The target is bacterial holo-[acyl-carrier-protein] synthase: MRRVCYNNTIMTVKGIGIDIAETKRFFPFSKDRENRFLVSNFSKGELDYCFSFHDPTEHLAGTFAAKEAVVKAIGNQKLLQSTIEIRREKSGMPSVWIANKKQKSIFISISHTKDIATSIAIQQK

The starting design is a 63-residue minibinder: GYEIAKAIPVEIRINGKWYPGLLLFLKDGRILVKPLDKKIKMKPIELKLNKELRKIVLELFLQ

Predicted complex (target, then binder):
């Protein structure tokens, strides 16, 4: 009998989302954290994190890709990526928050280079 | 080059649009994402997964 053992629990996957964003889309916004696109699509906490880097471009792209991946994993057509907040722990590990509540059943990974940001999101049952 | 152990069809969102693609599990343990649309000139991209997420993905797709 096969079982998936994750943190000593049996796990089921309800949804998956994969998003790719070209980092160059975010370069025009990287010079002004008050830019309308940024303020409309990112939380203050997300912008604080991204702009803590010398060049925020890759981090903006990675954060955006993560929010889009989460939307797909949840599968709710009415859910907007702007309502999803990606927070980073001291370790750098990302976590997903919606309506100021941590989503313990959603797992994400974010990767980026100079050119490409990618994210995969998994919604557990 | 790389050697593919398994390829799984997936939907990939690129710059706000949906495309067919493949999730590629390589024999060397890497996991790549590859768009299938001919107009997408993007090399396959490696997914960098933490230990816990990697375990989930492998169980889901490589049973």
């Amino acid at each position: 009998m096969r079982r998936v053992c994750y943190n000593n629990t049996i796990m089921t996957v309800k949804g998956i989302g994969i998003d790719i964003a070209e980092t160059k889309r975010f370069f025009p916004f990287s010079k002004d954290r008050e830019n309308r696109f940024l303020v409309s699509n990112f939380s203050k906490g997300e912008l604080d994190y991204c702009f803590s880097f010398h060049d925020p471009t890759e981090h903006l792209a990675g954060t955006f890709a993560a929010k889009e991946a989460v939307v797909k994993a949840i599968g709710n057509q009415k859910l907007l990526q702007s309502t999803i907040e990606i927070r980073r722990e001291k370790s750098g590990m990302p976590s997903v928050w919606i309506a100021n509540k941590k989503q313990k059943s959603i797992f994400i990974s974010i990767s980026h280079t100079k050119d490409i940001a990618t994210s995969i999101a998994i919604q557990q049952k | 080059g790389y050697e593919i152990a398994k390829a799984i069809p997936v939907e990939i969102r690129i710059n706000g649009k949906w495309y067919p693609g493949l999730l590629l599990f390589l024999k060397d343990g890497r996991i790549l994402v590859k768009p299938l649309d001919k107009k997408i000139k993007m090399k396959p991209i490696e997914l960098k997964l933490n230990k816990e997420l990697r375990k989930i993905v492998l169980e889901l797709f490589l049973q």

The site lies mostly along the target's strands, which carry hydrophobic residues such as Ile16, Ile18, Ile20, Phe107 and Ile122, along with the polar Ser109, Ser111 and Thr118. Val4, Tyr6 and Met11 contribute from near the target's N-terminus, and its helices supply the charged Arg25, Glu68 and Lys72.

All structures and binding outcomes here are computed rather than measured. Each candidate makes one or more replacements in the template, the best binder so far. The first template is the starting design, which has no reliable predicted position on the target.

Problem: What, is the predicted binding consequence of p.Glu11Tyr?

Solution: None. Trading an acid for an aromatic ring in the binder's first strand gives only a glancing contact with target Ile18. The template keeps Glu11.

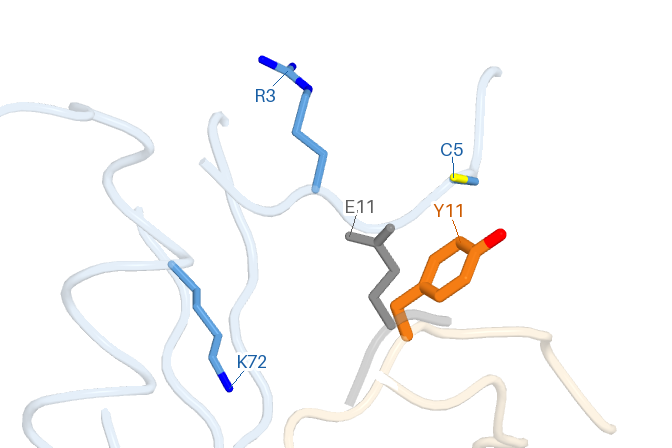
The p.Glu11Tyr replacement, with the old side chain in gray, the new one in orange, and target Arg3, Cys5 and Lys72 in blue. Dashes in these pictures mark polar contacts in a single prediction; the text goes by what most predictions agree on, which may be fewer bonds.

Problem: Does p.Lys55Tyr leave predicted binding unchanged?

Solution: No, it goes down. A flexible, positive side chain on the binder's helix becomes aromatic. Neither version docks convincingly, so no contact explains the decline.

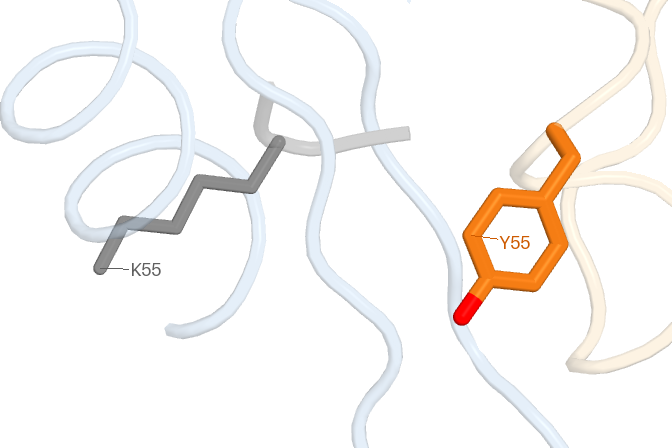
The p.Lys55Tyr replacement, with the old binder laid onto the new pose and no target residue near enough to draw.

Problem: Could you check whether p.Glu59Gln gives the target a stronger predicted partner than the template?

Solution: No, an equivalent one. Glutamine keeps the size of this helix residue while removing its charge, and the binder's placement stays uncertain. Glu59 remains.

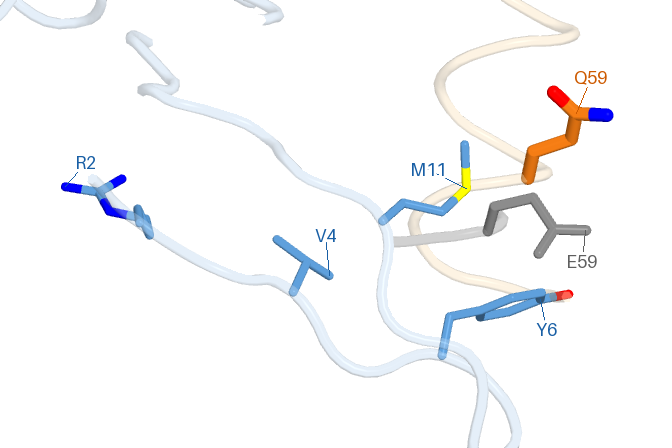
The p.Glu59Gln replacement with target Arg2, Val4, Tyr6 and Met11.

Problem: Would p.Arg13Tyr hurt the binder's modelled grip?

Solution: Yes, it is predicted to weaken binding. The first strand loses a positive side chain capable of salt bridges, but without a dependable pose for either version the cause stays open.

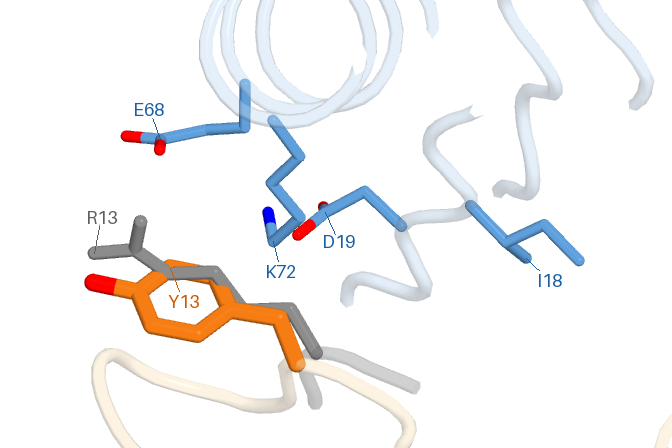
The p.Arg13Tyr replacement with target Ile18, Asp19, Glu68 and Lys72.

Problem: Which word describes the computed effect of p.Ile45Gly/p.Leu49Tyr on binding?

Solution: Decline. One binder loop position loses its side chain, while another gains a bulky ring. Neither template nor candidate settles on the target, and the two effects cannot be separated.

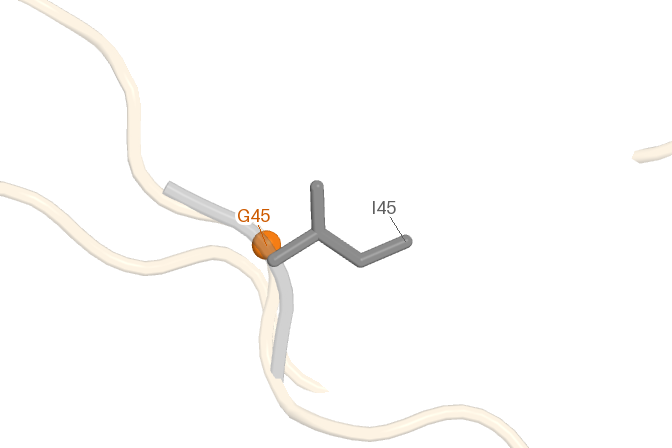
The p.Ile45Gly replacement, with the old binder overlaid on the new pose and no target residue within drawing range.

Problem: Is predicted binding the same after p.Ile12Arg/p.Leu53Gln?

Solution: No, it falls. Hydrophobic residues in the binder's first strand and helix become charged and polar, respectively. That may suit a greasy site poorly, though there is no trustworthy pose to confirm it or single out either replacement.

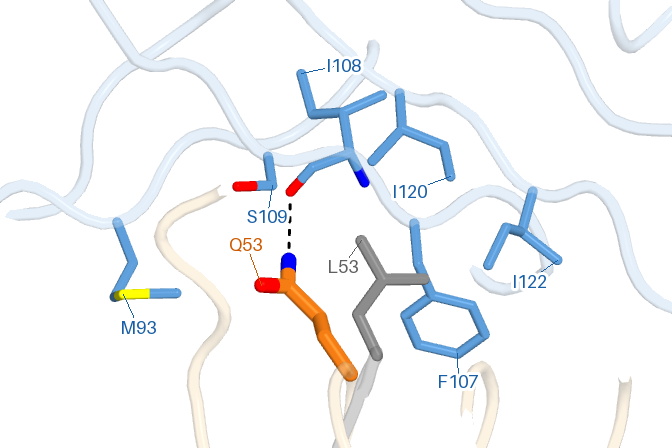
The p.Leu53Gln replacement with target Phe107, Ile108, Ser109 and Ile122 among its neighbours.

Problem: Is p.Val33Trp expected to give the target a stronger partner?

Solution: No, a weaker one. Tryptophan is far larger than valine and may crowd the binder's third strand, but both poses are too uncertain to tell.

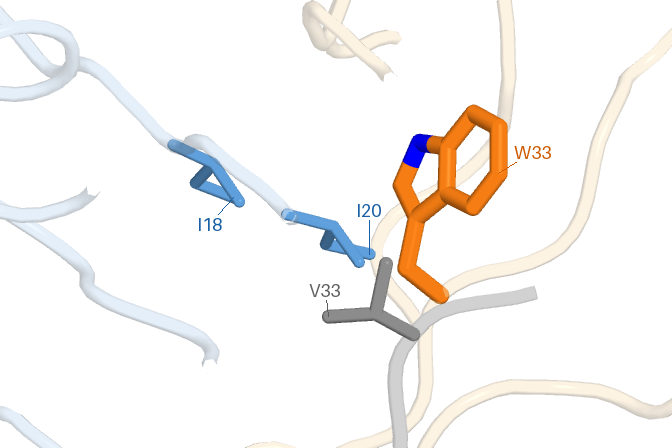
The p.Val33Trp replacement with target Ile18 and Ile20.

Problem: Would p.Ile14Val loosen the binder's predicted hold?

Solution: No, it would improve it. The first-strand side chain loses a single carbon, and the binder now takes a defined position, with Val14 resting against target Ile20. The smaller residue may let the strand sit closer. This candidate becomes the template.

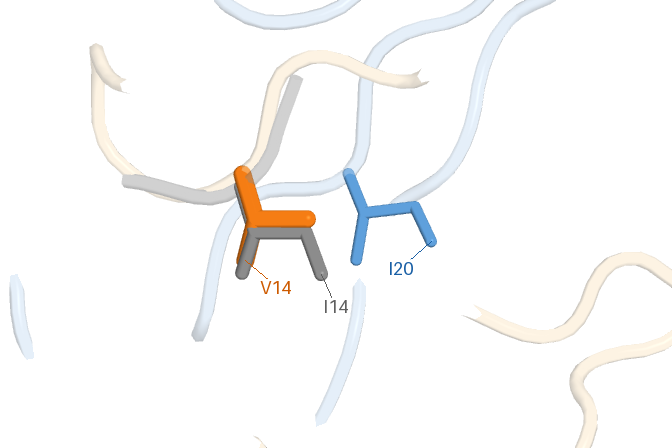
The p.Ile14Val replacement with target Ile20.

Problem: In brief, what does p.Leu23Ser do to computed binding?

Solution: It causes a steep decline. Leu23, in the binder's second strand, lies against target Ile18; with serine, the binder can no longer be placed reliably. A small polar group probably cannot supply the hydrophobic packing needed here, whether against the target or within the binder.

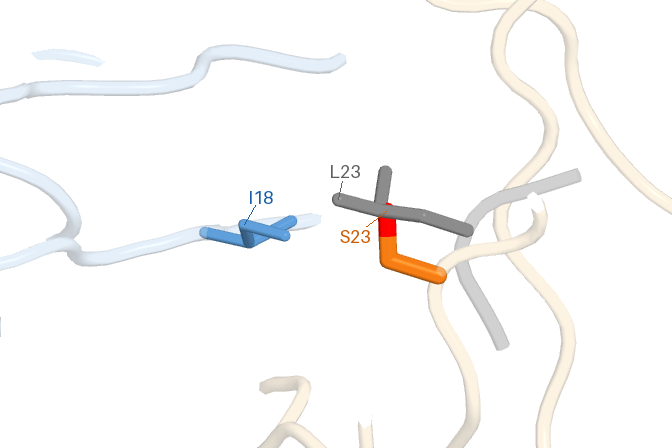
The p.Leu23Ser replacement with target Ile18.

Problem: Does p.Ile56Phe leave modelled binding as it is?

Solution: No, it goes down. Ile56 on the binder's helix nestles among target Met11, Phe107 and Ile122, whereas phenylalanine leaves the pose in doubt. Both are hydrophobic, which suggests that size and shape matter in this patch.

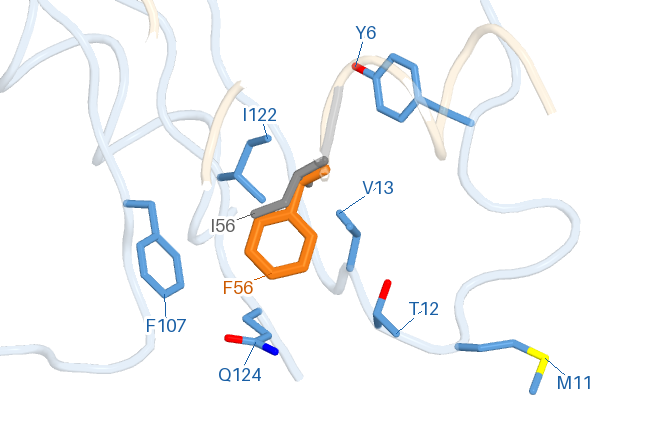
The p.Ile56Phe replacement with target residues including Tyr6, Met11, Phe107 and Ile122.

Problem: Could you check whether p.Glu52Lys/p.Glu59Asn makes a stronger predicted partner?

Solution: No, a weaker one. On the template's helix, Glu52 meets target Tyr6 and Phe107, and Glu59 meets target Val4. With one charge reversed and the other removed, the binder has no clear placement. Neither replacement can be blamed alone.

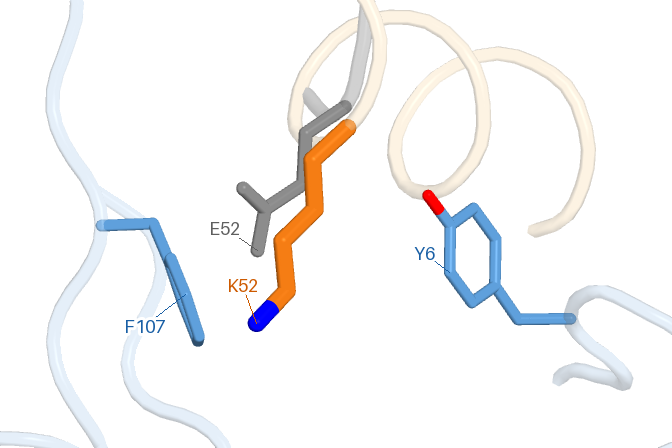
The p.Glu52Lys replacement with target Tyr6 and Phe107.

Problem: Would p.Asn15Arg hurt the computed grip?

Solution: Yes, binding is predicted to weaken. The binder's loop residue Asn15 forms a backbone-to-backbone hydrogen bond with target Ile20 and also bonds to the backbone and side chain of target Glu22. Arginine might seem a good match for that acid, yet the pose becomes unreliable, perhaps because the close geometry needs a short side chain.

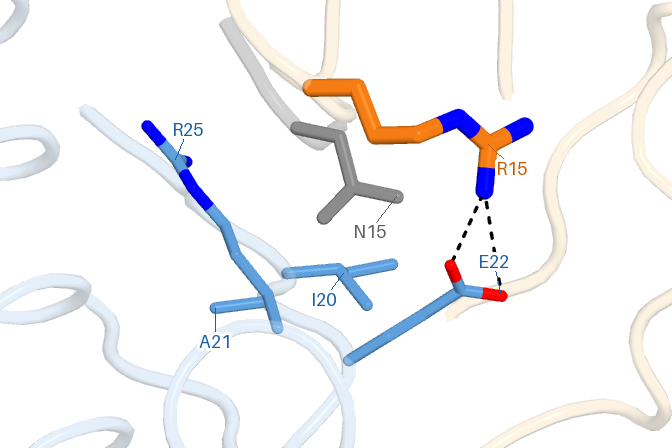
The p.Asn15Arg replacement with target Ile20, Ala21, Glu22 and Arg25.

Problem: How would you sum up the predicted binding consequence of p.Trp18Asp?

Solution: A large improvement. In the binder's second strand, Trp18 merely leans on target Lys72. Asp18 keeps that contact and adds a salt bridge, a likely source of the gain.

The interface also shifts elsewhere. Binder Arg13 now touches target Glu68, binder Asn15 hydrogen-bonds to target Arg25, and the backbone of binder Asn50 bonds to target Ser109. In exchange, binder Val14 leaves target Ile20, and Asn15 loses its bonds to the target backbone at Ile20 and Glu22. This candidate becomes the template.

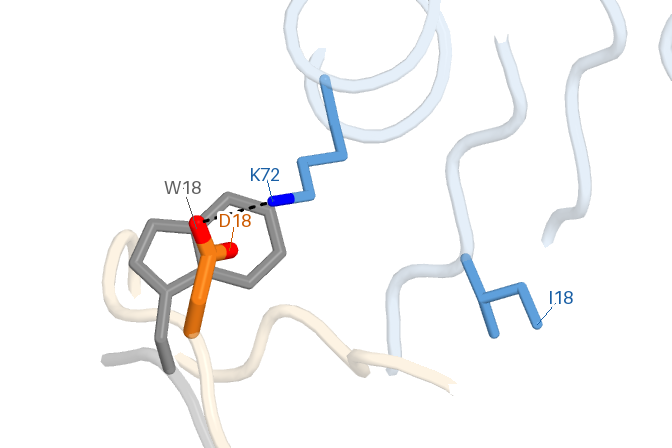
The p.Trp18Asp replacement with target Ile18 and Lys72.

Problem: Is computed binding unchanged by p.Leu47Ser?

Solution: No, it drops sharply. The binder's loop residue Leu47 only grazes target Ser111, Thr118 and Ile120, yet serine leaves no dependable pose. Such light contacts hardly explain the loss; the leucine may help hold the binder itself in shape.

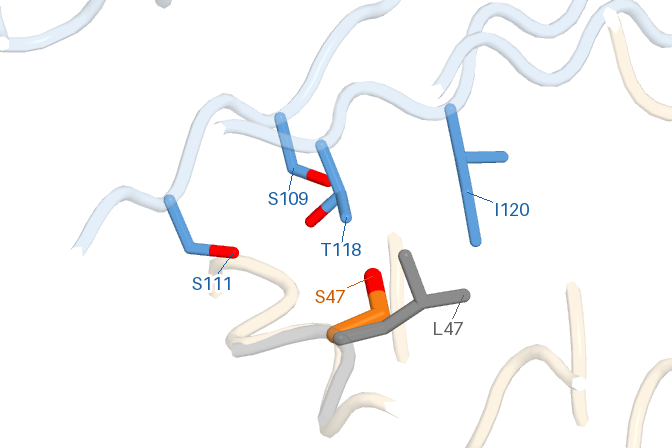
The p.Leu47Ser replacement with target Ser109, Ser111, Thr118 and Ile120.

Problem: Does p.Asn50Gln offer the target a stronger modelled partner than the template?

Solution: No, an equivalent one. Lengthening this loop amide trades hydrogen bonds with target Ser109 for packing against target Met93, while binder Leu47 settles onto target Thr118. Gains and losses seem to cancel, and Asn50 stays.

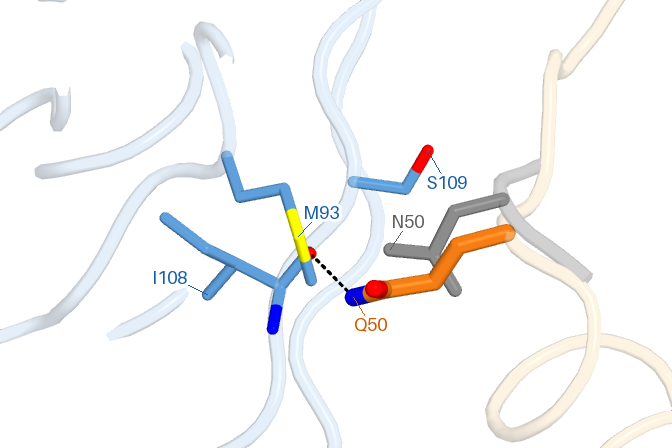
The p.Asn50Gln replacement with target Met93, Ile108 and Ser109.

Problem: Would p.Glu52Arg weaken the predicted grip?

Solution: No, binding is expected to hold steady. Binder Glu52 touches and hydrogen-bonds to target Tyr6. Arginine loses the bond but lies against both Tyr6 and target Phe107, while binder Ile56 swaps target Tyr6 for Val4. A long side chain of either charge appears acceptable here. The template keeps Glu52.

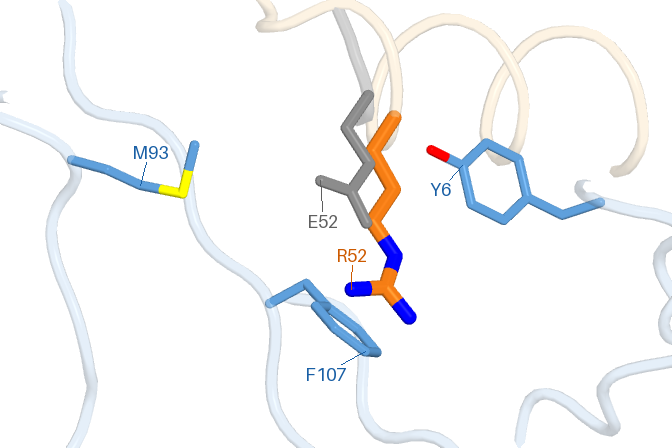
The p.Glu52Arg replacement with target Tyr6, Met93 and Phe107.

Problem: What verdict captures the modelled binding effect of p.Leu23Phe?

Solution: Decline. Binder Leu23 now only brushes target Ile18, whereas phenylalanine presses on target Ile18 and Ile120. New backbone hydrogen bonds join binder Lys48 to target Ser109 and binder Leu60 to target Arg2. However, binder Asn15 loses its bond to target Arg25, and binder Asn50 its backbone bond to target Ser109. The ring may win its contacts by nudging the interface into a poorer fit.

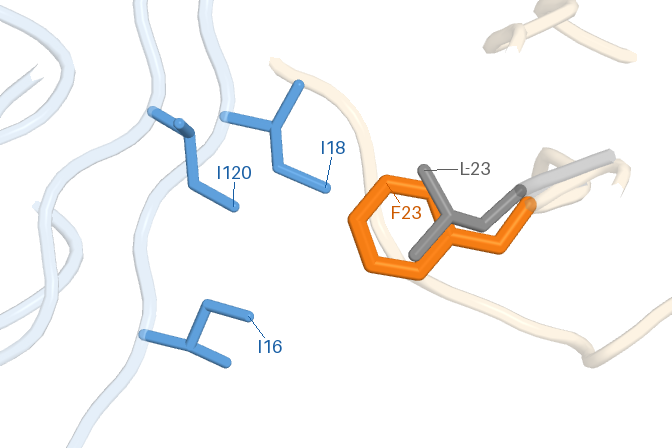
The p.Leu23Phe replacement with target Ile16, Ile18 and Ile120.

Problem: Does p.Leu23Ile/p.Ile45Val leave predicted binding unchanged?

Solution: No, it goes up. Binder Ile23 makes no lasting contact with the target, and Val45 in the binder's loop meets target Ile20, Ile116 and Thr118, just as isoleucine does. Binder Asn50 loses its backbone bond to target Ser109. These contacts do not explain the gain, and neither replacement can be credited alone. Both enter the template.

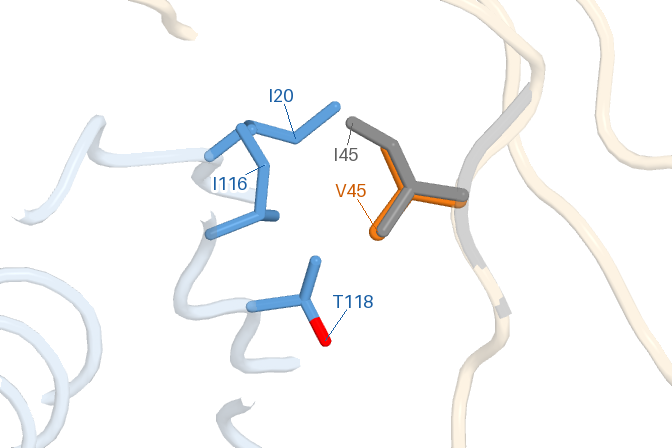
The p.Ile45Val replacement with target Ile20, Ile116 and Thr118.

Problem: Could you check whether p.Glu59Ser gives the target a stronger computed partner?

Solution: No, an equivalent one. Binder Glu59 rests on target Val4, while the shorter serine instead hydrogen-bonds to the backbone of target Cys5. The exchange appears even, so Glu59 stays.

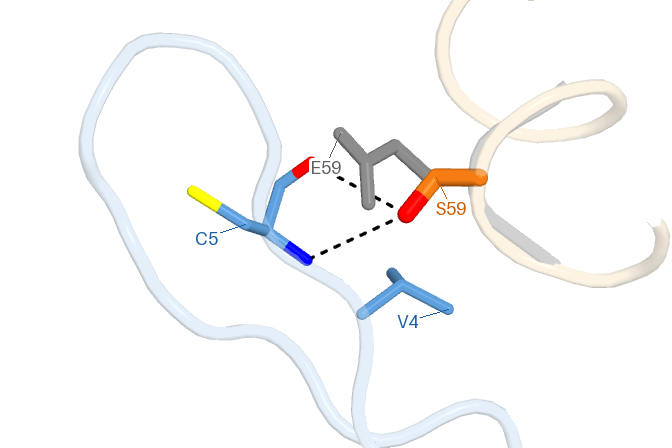
The p.Glu59Ser replacement with target Val4 and Cys5.

The best design carries p.Ile14Val/p.Trp18Asp/p.Leu23Ile/p.Ile45Val. Its interface is modelled with confidence, and it is predicted to bind far better than the starting design.

Its sequence is: GYEIAKAIPVEIRVNGKDYPGLILFLKDGRILVKPLDKKIKMKPVELKLNKELRKIVLELFLQ

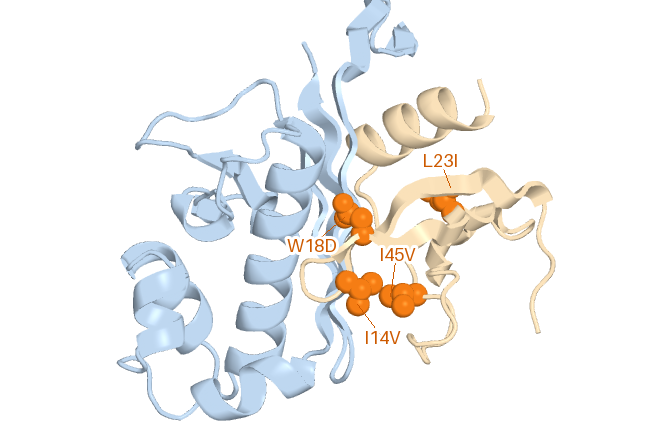
The whole final complex, with the target in pale blue, the binder in pale orange, and the side chains that differ from the start as orange spheres.

The predictions favor a binder that covers the target's hydrophobic strands, largely with aliphatic side chains. Binder Val10, Ile12, Val33, Pro35, Met42 and Val45 gather over target Ile18 and Ile20. On the binder's helix, Leu53 and Ile56 share target Ile122, Ile56 also reaches target Tyr6 and Met11, and Leu60 and Phe61 extend the cover to target Val13 and Ile16.

They also favor matched polar partners beside that surface. Binder Arg13 pairs its backbone with target Ile18 and Ile20 and forms a salt bridge with target Glu68. Binder Glu11 and Asp18 both form salt bridges with target Lys72, and the acid at position 18 brings the largest predicted gain. Valine is preferred to isoleucine at binder position 14, and asparagine to arginine at 15, while positions 50, 52 and 59 tolerate the polar replacements tried singly.

The predictions argue against bulky rings at binder positions 13, 23, 33, 55 and 56, and most strongly against serine at 23 or 47. Those two positions appear to need a medium-sized hydrophobic side chain even when it scarcely reaches the target.